Interviewer: The target is a Bacteroidota transcriptional regulator of the HxlR family, with this sequence: MKTNEYDTYSCPVGKTIGLISGRWKPIILYLIQHDINRFGLLQKRMPKISRKVLTEQLRDLENQGLIDREVRVSSYPQEVFYSLTEKGSSLRMLIDQIFNWGTVNILDEPSRKMAVDLLIDHH

The starting design is a 68-residue minibinder: SEKKEILKAMAKAVMAEVDALGIELEVLYDIEKENDTPEVRKAIKEVEKKDDKKMELYSILEDMIEEV

Where does it sit?

Designer: Its first helix runs from the target's R38, P77, E79 and V80 to a basic patch of R51, K52, R59 and R69. Its second helix meets target G40, L41, K44 and R51. All structures and effects on binding here are computed, not measured.

Interviewer: The first mutant is M15W, in helix 1. What happens?

Designer: The binder's M15 rests against target R38 and L41. Replacing it brings a large predicted loss, with no reliable docked structure. A rigid indole is probably too bulky where flexible methionine fits.

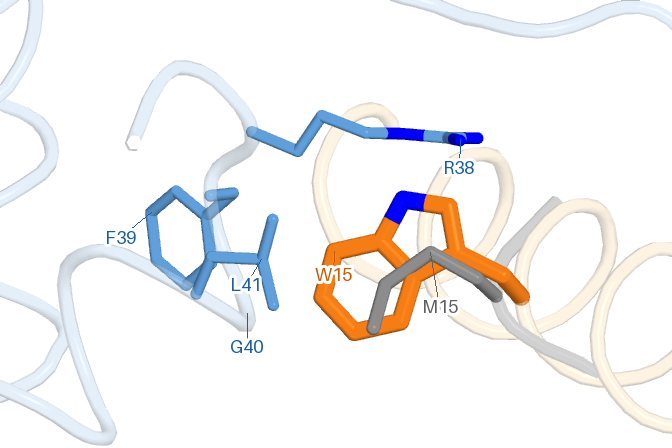
M15W is overlaid on the earlier pose near target R38, G40 and L41, with the old side chain gray, the new one orange and target residues blue. These views use one predicted model apiece and draw its polar contacts as dashes; the text goes by what most predictions agree on, which may be fewer bonds.

Interviewer: What about A13F, on the same helix?

Designer: Alanine only grazes target P77. The mutant scores above the start and becomes the running best. Phenylalanine lies against P77, and binder D51 picks up a hydrogen bond to target Q43. Aromatic rings pair well with proline, which may explain the gain.

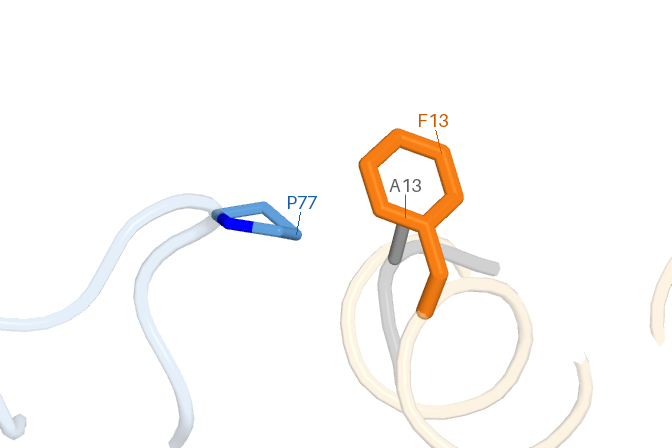
A13F is shown beside target P77.

Interviewer: And E48R with Y58L, both in helix 2?

Designer: E48 leans on target R51, and Y58 on target L41. The pair scores far below the running best and has no dependable pose. Arginine may repel R51, and leucine may cover L41 less well, but their effects can't be separated.

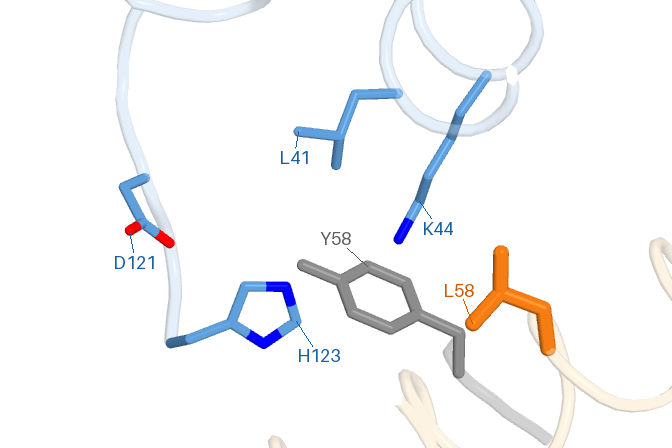
Y58L is shown with target L41, K44, D121 and H123.

Interviewer: How does D19L with I65Q fare?

Designer: D19 forms a salt bridge with target R38 and meets target V80, including a hydrogen bond to its backbone. I65, in helix 2, has no lasting target contact. The predicted loss is large, and the placement uncertain. Leucine can make neither polar bond, so I suspect D19L, though I65Q could disturb the binder's fold.

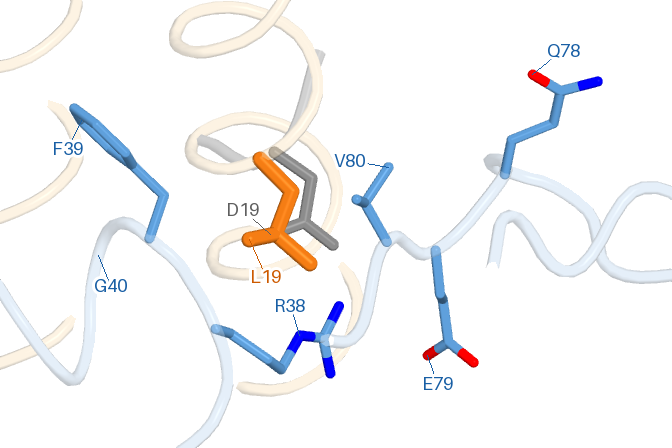
D19L is laid onto the earlier pose near target R38, F39 and V80.

Interviewer: Suppose we combine E32K and Y58N.

Designer: E32, in helix 1, pairs with target K52, while Y58 covers target L41. This mutant scores far below the running best. Neither new side chain stays in touch with the target, and binder D19 shifts its hydrogen bond from the target's V80 backbone to that of F39. Giving up both a charge pair and nonpolar packing plausibly loosens the interface.

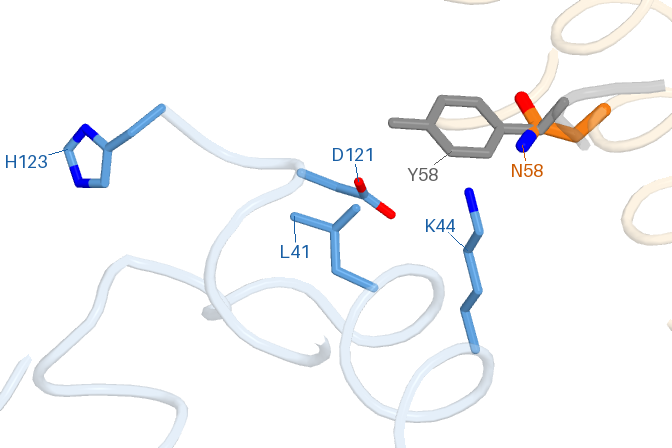
Y58N appears with target L41, K44, D121 and H123.

Interviewer: What do I23L and E32W do?

Designer: I23 sits in helix 1 against target R69 and V80, and E32 has its salt bridge to target K52. The result is a predicted gain, so both join A13F in the running best. Leucine keeps the same partners, tryptophan lies against K52, and binder D19 now touches target E79. Lysine's hydrocarbon stem may suit a broad ring, though either substitution could be responsible.

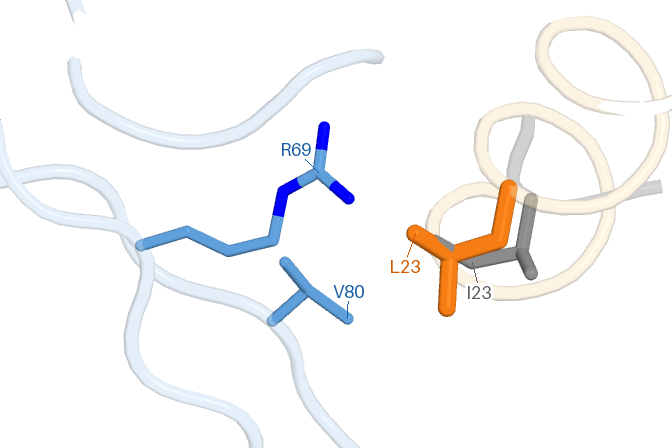
I23L is shown between target R69 and V80.

Interviewer: What if F13A and W32E restore those two original residues?

Designer: F13 now touches target Y76 and P77, and W32 rests on target K52. The reversion scores below the running best. Glutamate recovers its salt bridge, but alanine loses contact with the loop. I infer that at least one ring is useful, and that L23 alone doesn't sustain the gain.

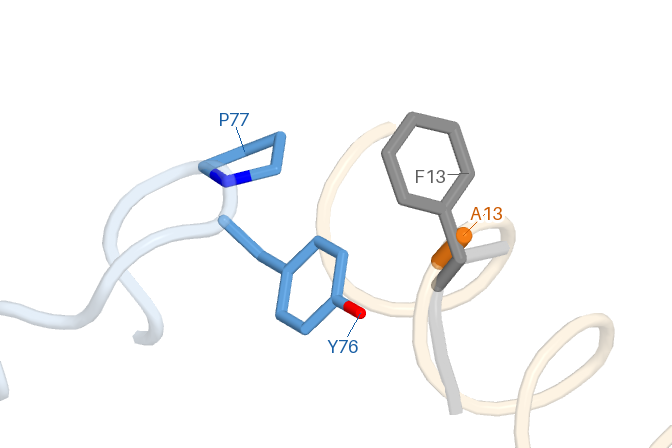
F13A is shown next to target Y76 and P77.

Interviewer: How about A16K with D19E?

Designer: A16 lies against target P77, and D19 engages target R38, E79 and V80. Here the predicted loss is large, with no trustworthy complex. Both side chains lengthen, which may crowd this area even though glutamate preserves the negative charge.

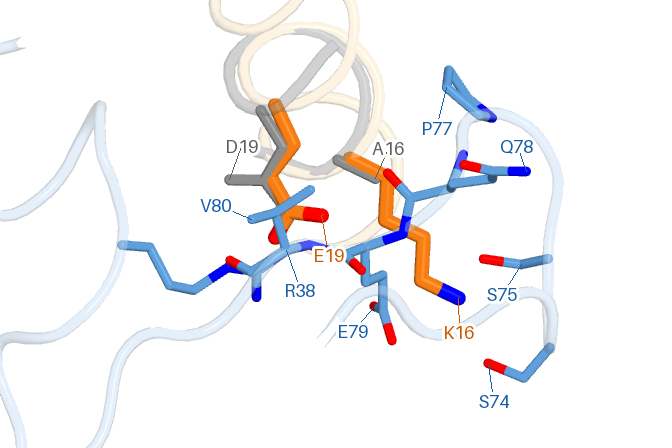
A16K and D19E are overlaid on the earlier pose near target R38, P77, E79 and V80.

Interviewer: And A16K by itself?

Designer: Again alanine gives up its place against target P77, and again the mutant scores far below the running best. Lysine touches P77 and target E79, but binder D19, L23 and L25 lose contacts with target E79, R69 and R51, respectively. A long side chain here probably nudges the helix out of position, and it could account for the previous loss without D19E.

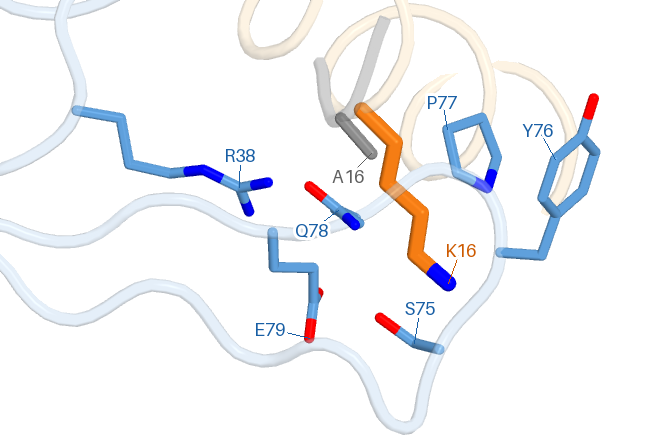
A16K is shown near target Y76, P77 and E79.

Interviewer: Back in helix 2, what about D52E with M55E?

Designer: The binder's D52 pairs with target R51, and its M55 lies over target G40 and K44. A large predicted loss follows, and no convincing pose emerges. Burying a charge against glycine is likely costly, though the longer acid at 52 may also fit poorly.

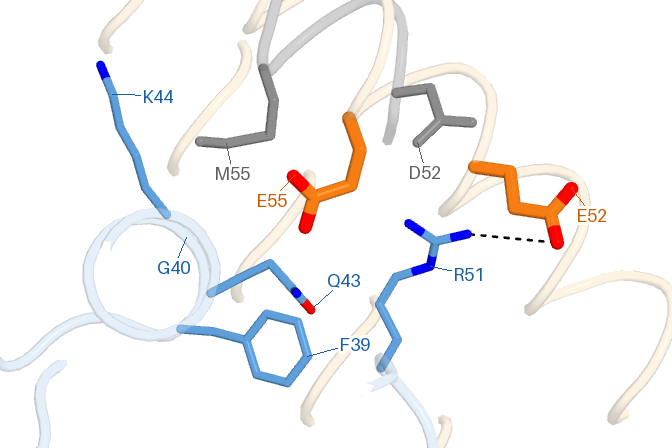
D52E and M55E are shown with target G40, K44 and R51.

Interviewer: What comes of M15I and E26W?

Designer: M15 contacts target R38, G40 and L41. E26, in helix 1, touches target T55 and R59 and forms salt bridges to R59 and R69. The mutant lands far below the running best. Isoleucine misses R38. Tryptophan meets target R59, R69 and Y82, and its backbone hydrogen bonds to R59, but it offers no charge. That trade is a plausible cause, although M15I may contribute.

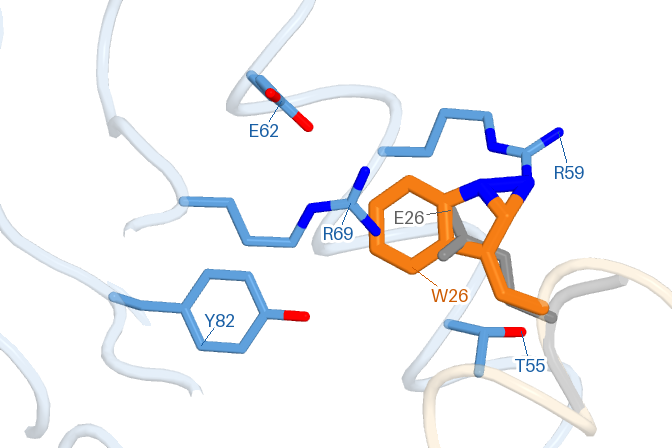
E26W is shown among target T55, R59, R69 and Y82.

Interviewer: And E17L together with E48Y?

Designer: E17, in helix 1, touches target P77, and E48 touches target R51. They give a large predicted loss without a well-defined pose. Removing two acids may weaken attraction to this basic site, but the contacts don't settle the cause.

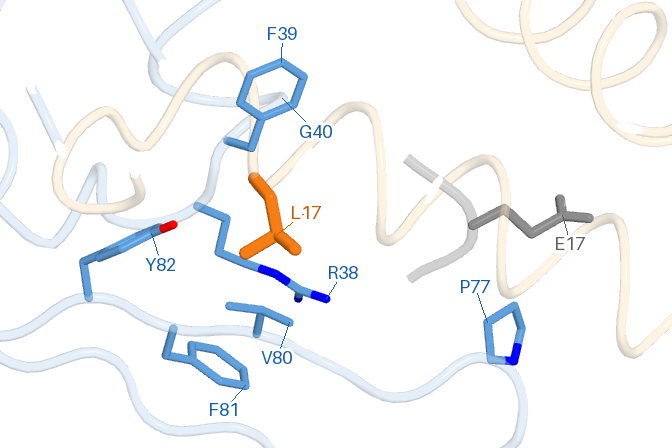
E17L is laid onto the earlier pose, with target R38, P77 and V80 among the residues drawn.

Interviewer: How does L25W do in helix 1?

Designer: Leucine rests on target R51, and the mutant scores below the running best. Tryptophan spreads across target R51, K52 and T55, yet binder L15's neighborhood shifts too: methionine there leaves target G40, L23 leaves R69, and E26 stops packing against R59. The added bulk seems to gain local contact at the expense of fit elsewhere.

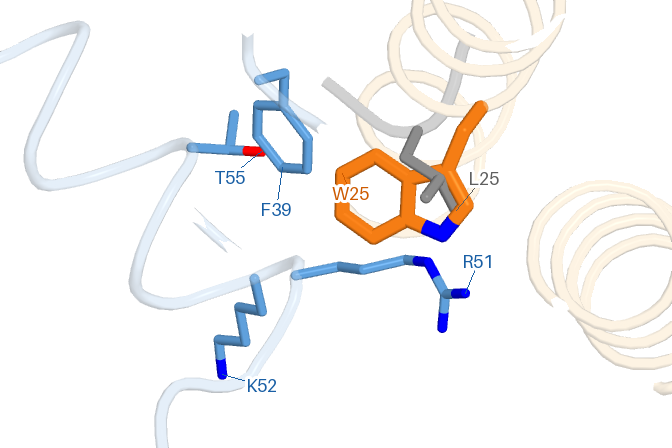
L25W is shown with target R51, K52 and T55.

Interviewer: Further along that helix, what about Y29L with K33R?

Designer: Y29 spans target R51, K52 and T55, and K33 pairs with target E56. The change is a predicted loss. Leucine retains K52 and T55 but not R51, and arginine sits near the positive target R59 without the E56 bridge. Reduced coverage and repulsion could both matter.

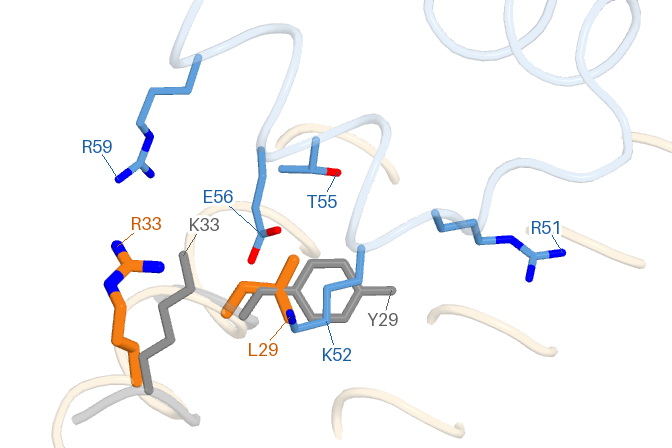
Y29L and K33R appear with target R51, K52, T55, E56 and R59.

Interviewer: What if E26W is paired with E48W?

Designer: E26 bridges target R59 and R69, while E48 lies against target R51. This pair scores far below the running best, and its position is unresolved. Bulky neutral rings replace acids beside arginines, probably spoiling the charge match. Both E26W mutants lose heavily, though neither isolates it.

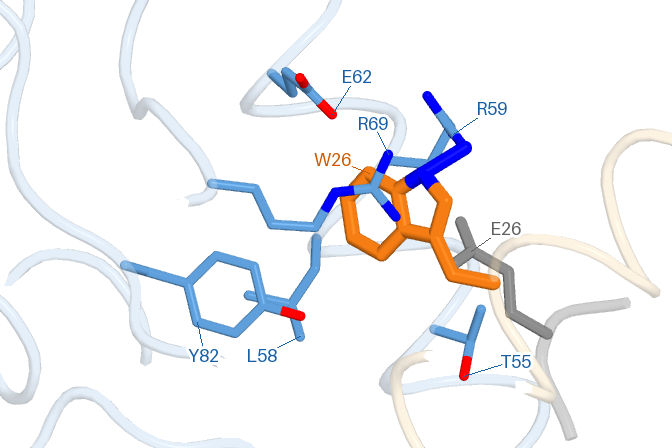
E26W is shown near target T55, R59, E62 and R69.

Interviewer: What happens with M15L and D51I?

Designer: M15 touches target R38, G40 and L41. The binder's D51, in helix 2, has a salt bridge to target R51 and a hydrogen bond to target Q43. The outcome is a predicted gain, and both substitutions enter the running best. Leucine contacts R38 and L41, isoleucine lies against R51, and binder Y29 adds a hydrogen bond to the target's K52 backbone. The contacts don't clearly explain this; perhaps nonpolar packing offsets the lost polar bonds, or leucine simply fits better.

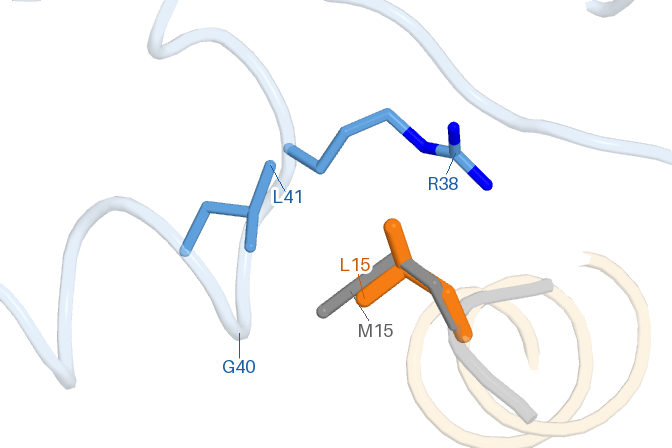
M15L is shown with target R38, G40 and L41.

Interviewer: And K12R, in helix 1?

Designer: Lysine rests against target E79. The mutant scores about level with the running best, so K12 stays. Arginine keeps that contact and adds a salt bridge, which may be too exposed to water to count for much.

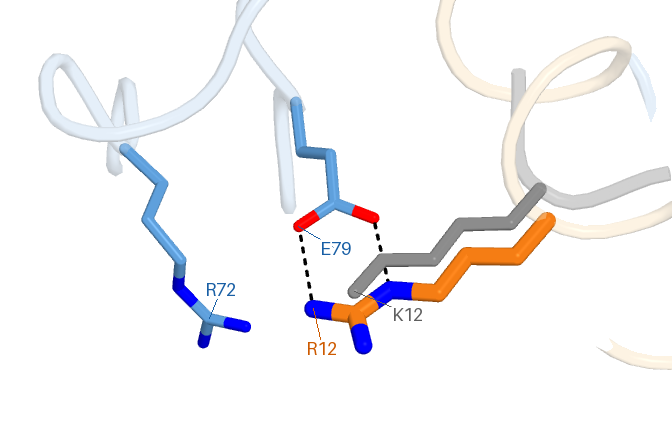
K12R is shown near target R72 and E79.

Interviewer: How about D19Q with W32Y?

Designer: D19 holds target R38 and V80, and W32 lies on target K52. The predicted loss is large. Glutamine still touches V80, but loses the salt bridge and bonds to the target's F39 backbone instead. Tyrosine makes no stable contact. Either lost interaction could explain the drop.

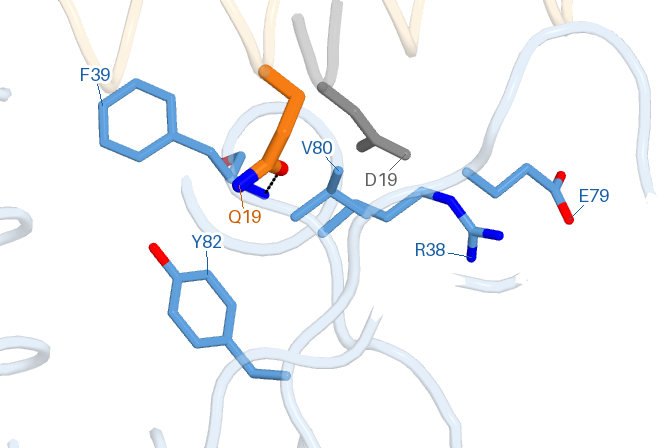
D19Q is shown with target R38, F39 and V80.

Interviewer: Which design comes out best overall?

Designer: The one carrying A13F, M15L, I23L, E32W and D51I. It scores far above the start and has a confidently predicted interface: SEKKEILKAMAKFVLAEVDALGLELEVLYDIWKENDTPEVRKAIKEVEKKIDKKMELYSILEDMIEEV

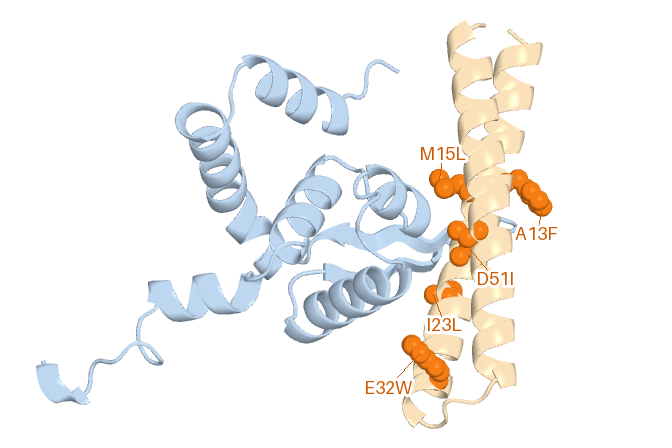
The final complex shows the target in pale blue, the binder in pale orange and side chains that differ from the start as orange spheres.

Interviewer: So what does this target want from a binder?

Designer: The predictions favor well-placed acids amid close nonpolar packing. Binder D19 meets target R38 and the V80 backbone, and E26 bridges target R59 and R69. Binder D30, D52 and E62 pair with target R59, R51 and K44. Every mutant altering D19, E26 or E48 loses heavily, though always with a second substitution.

Aromatic rings are favored at binder 13, against target Y76 and P77, and appear to suit 29 and 32 along the basic patch and 58 over target L41. Medium nonpolar side chains fit at 15, 23, 25, 51 and 55, while 16 seems to need something small. Position 12 accepts lysine or arginine.

The clearest things to avoid are tryptophan at 15 or 25 and lysine at 16. Placing positive charge near the target's arginines also looks unfavorable, and extra contacts or salt bridges don't by themselves raise predicted binding.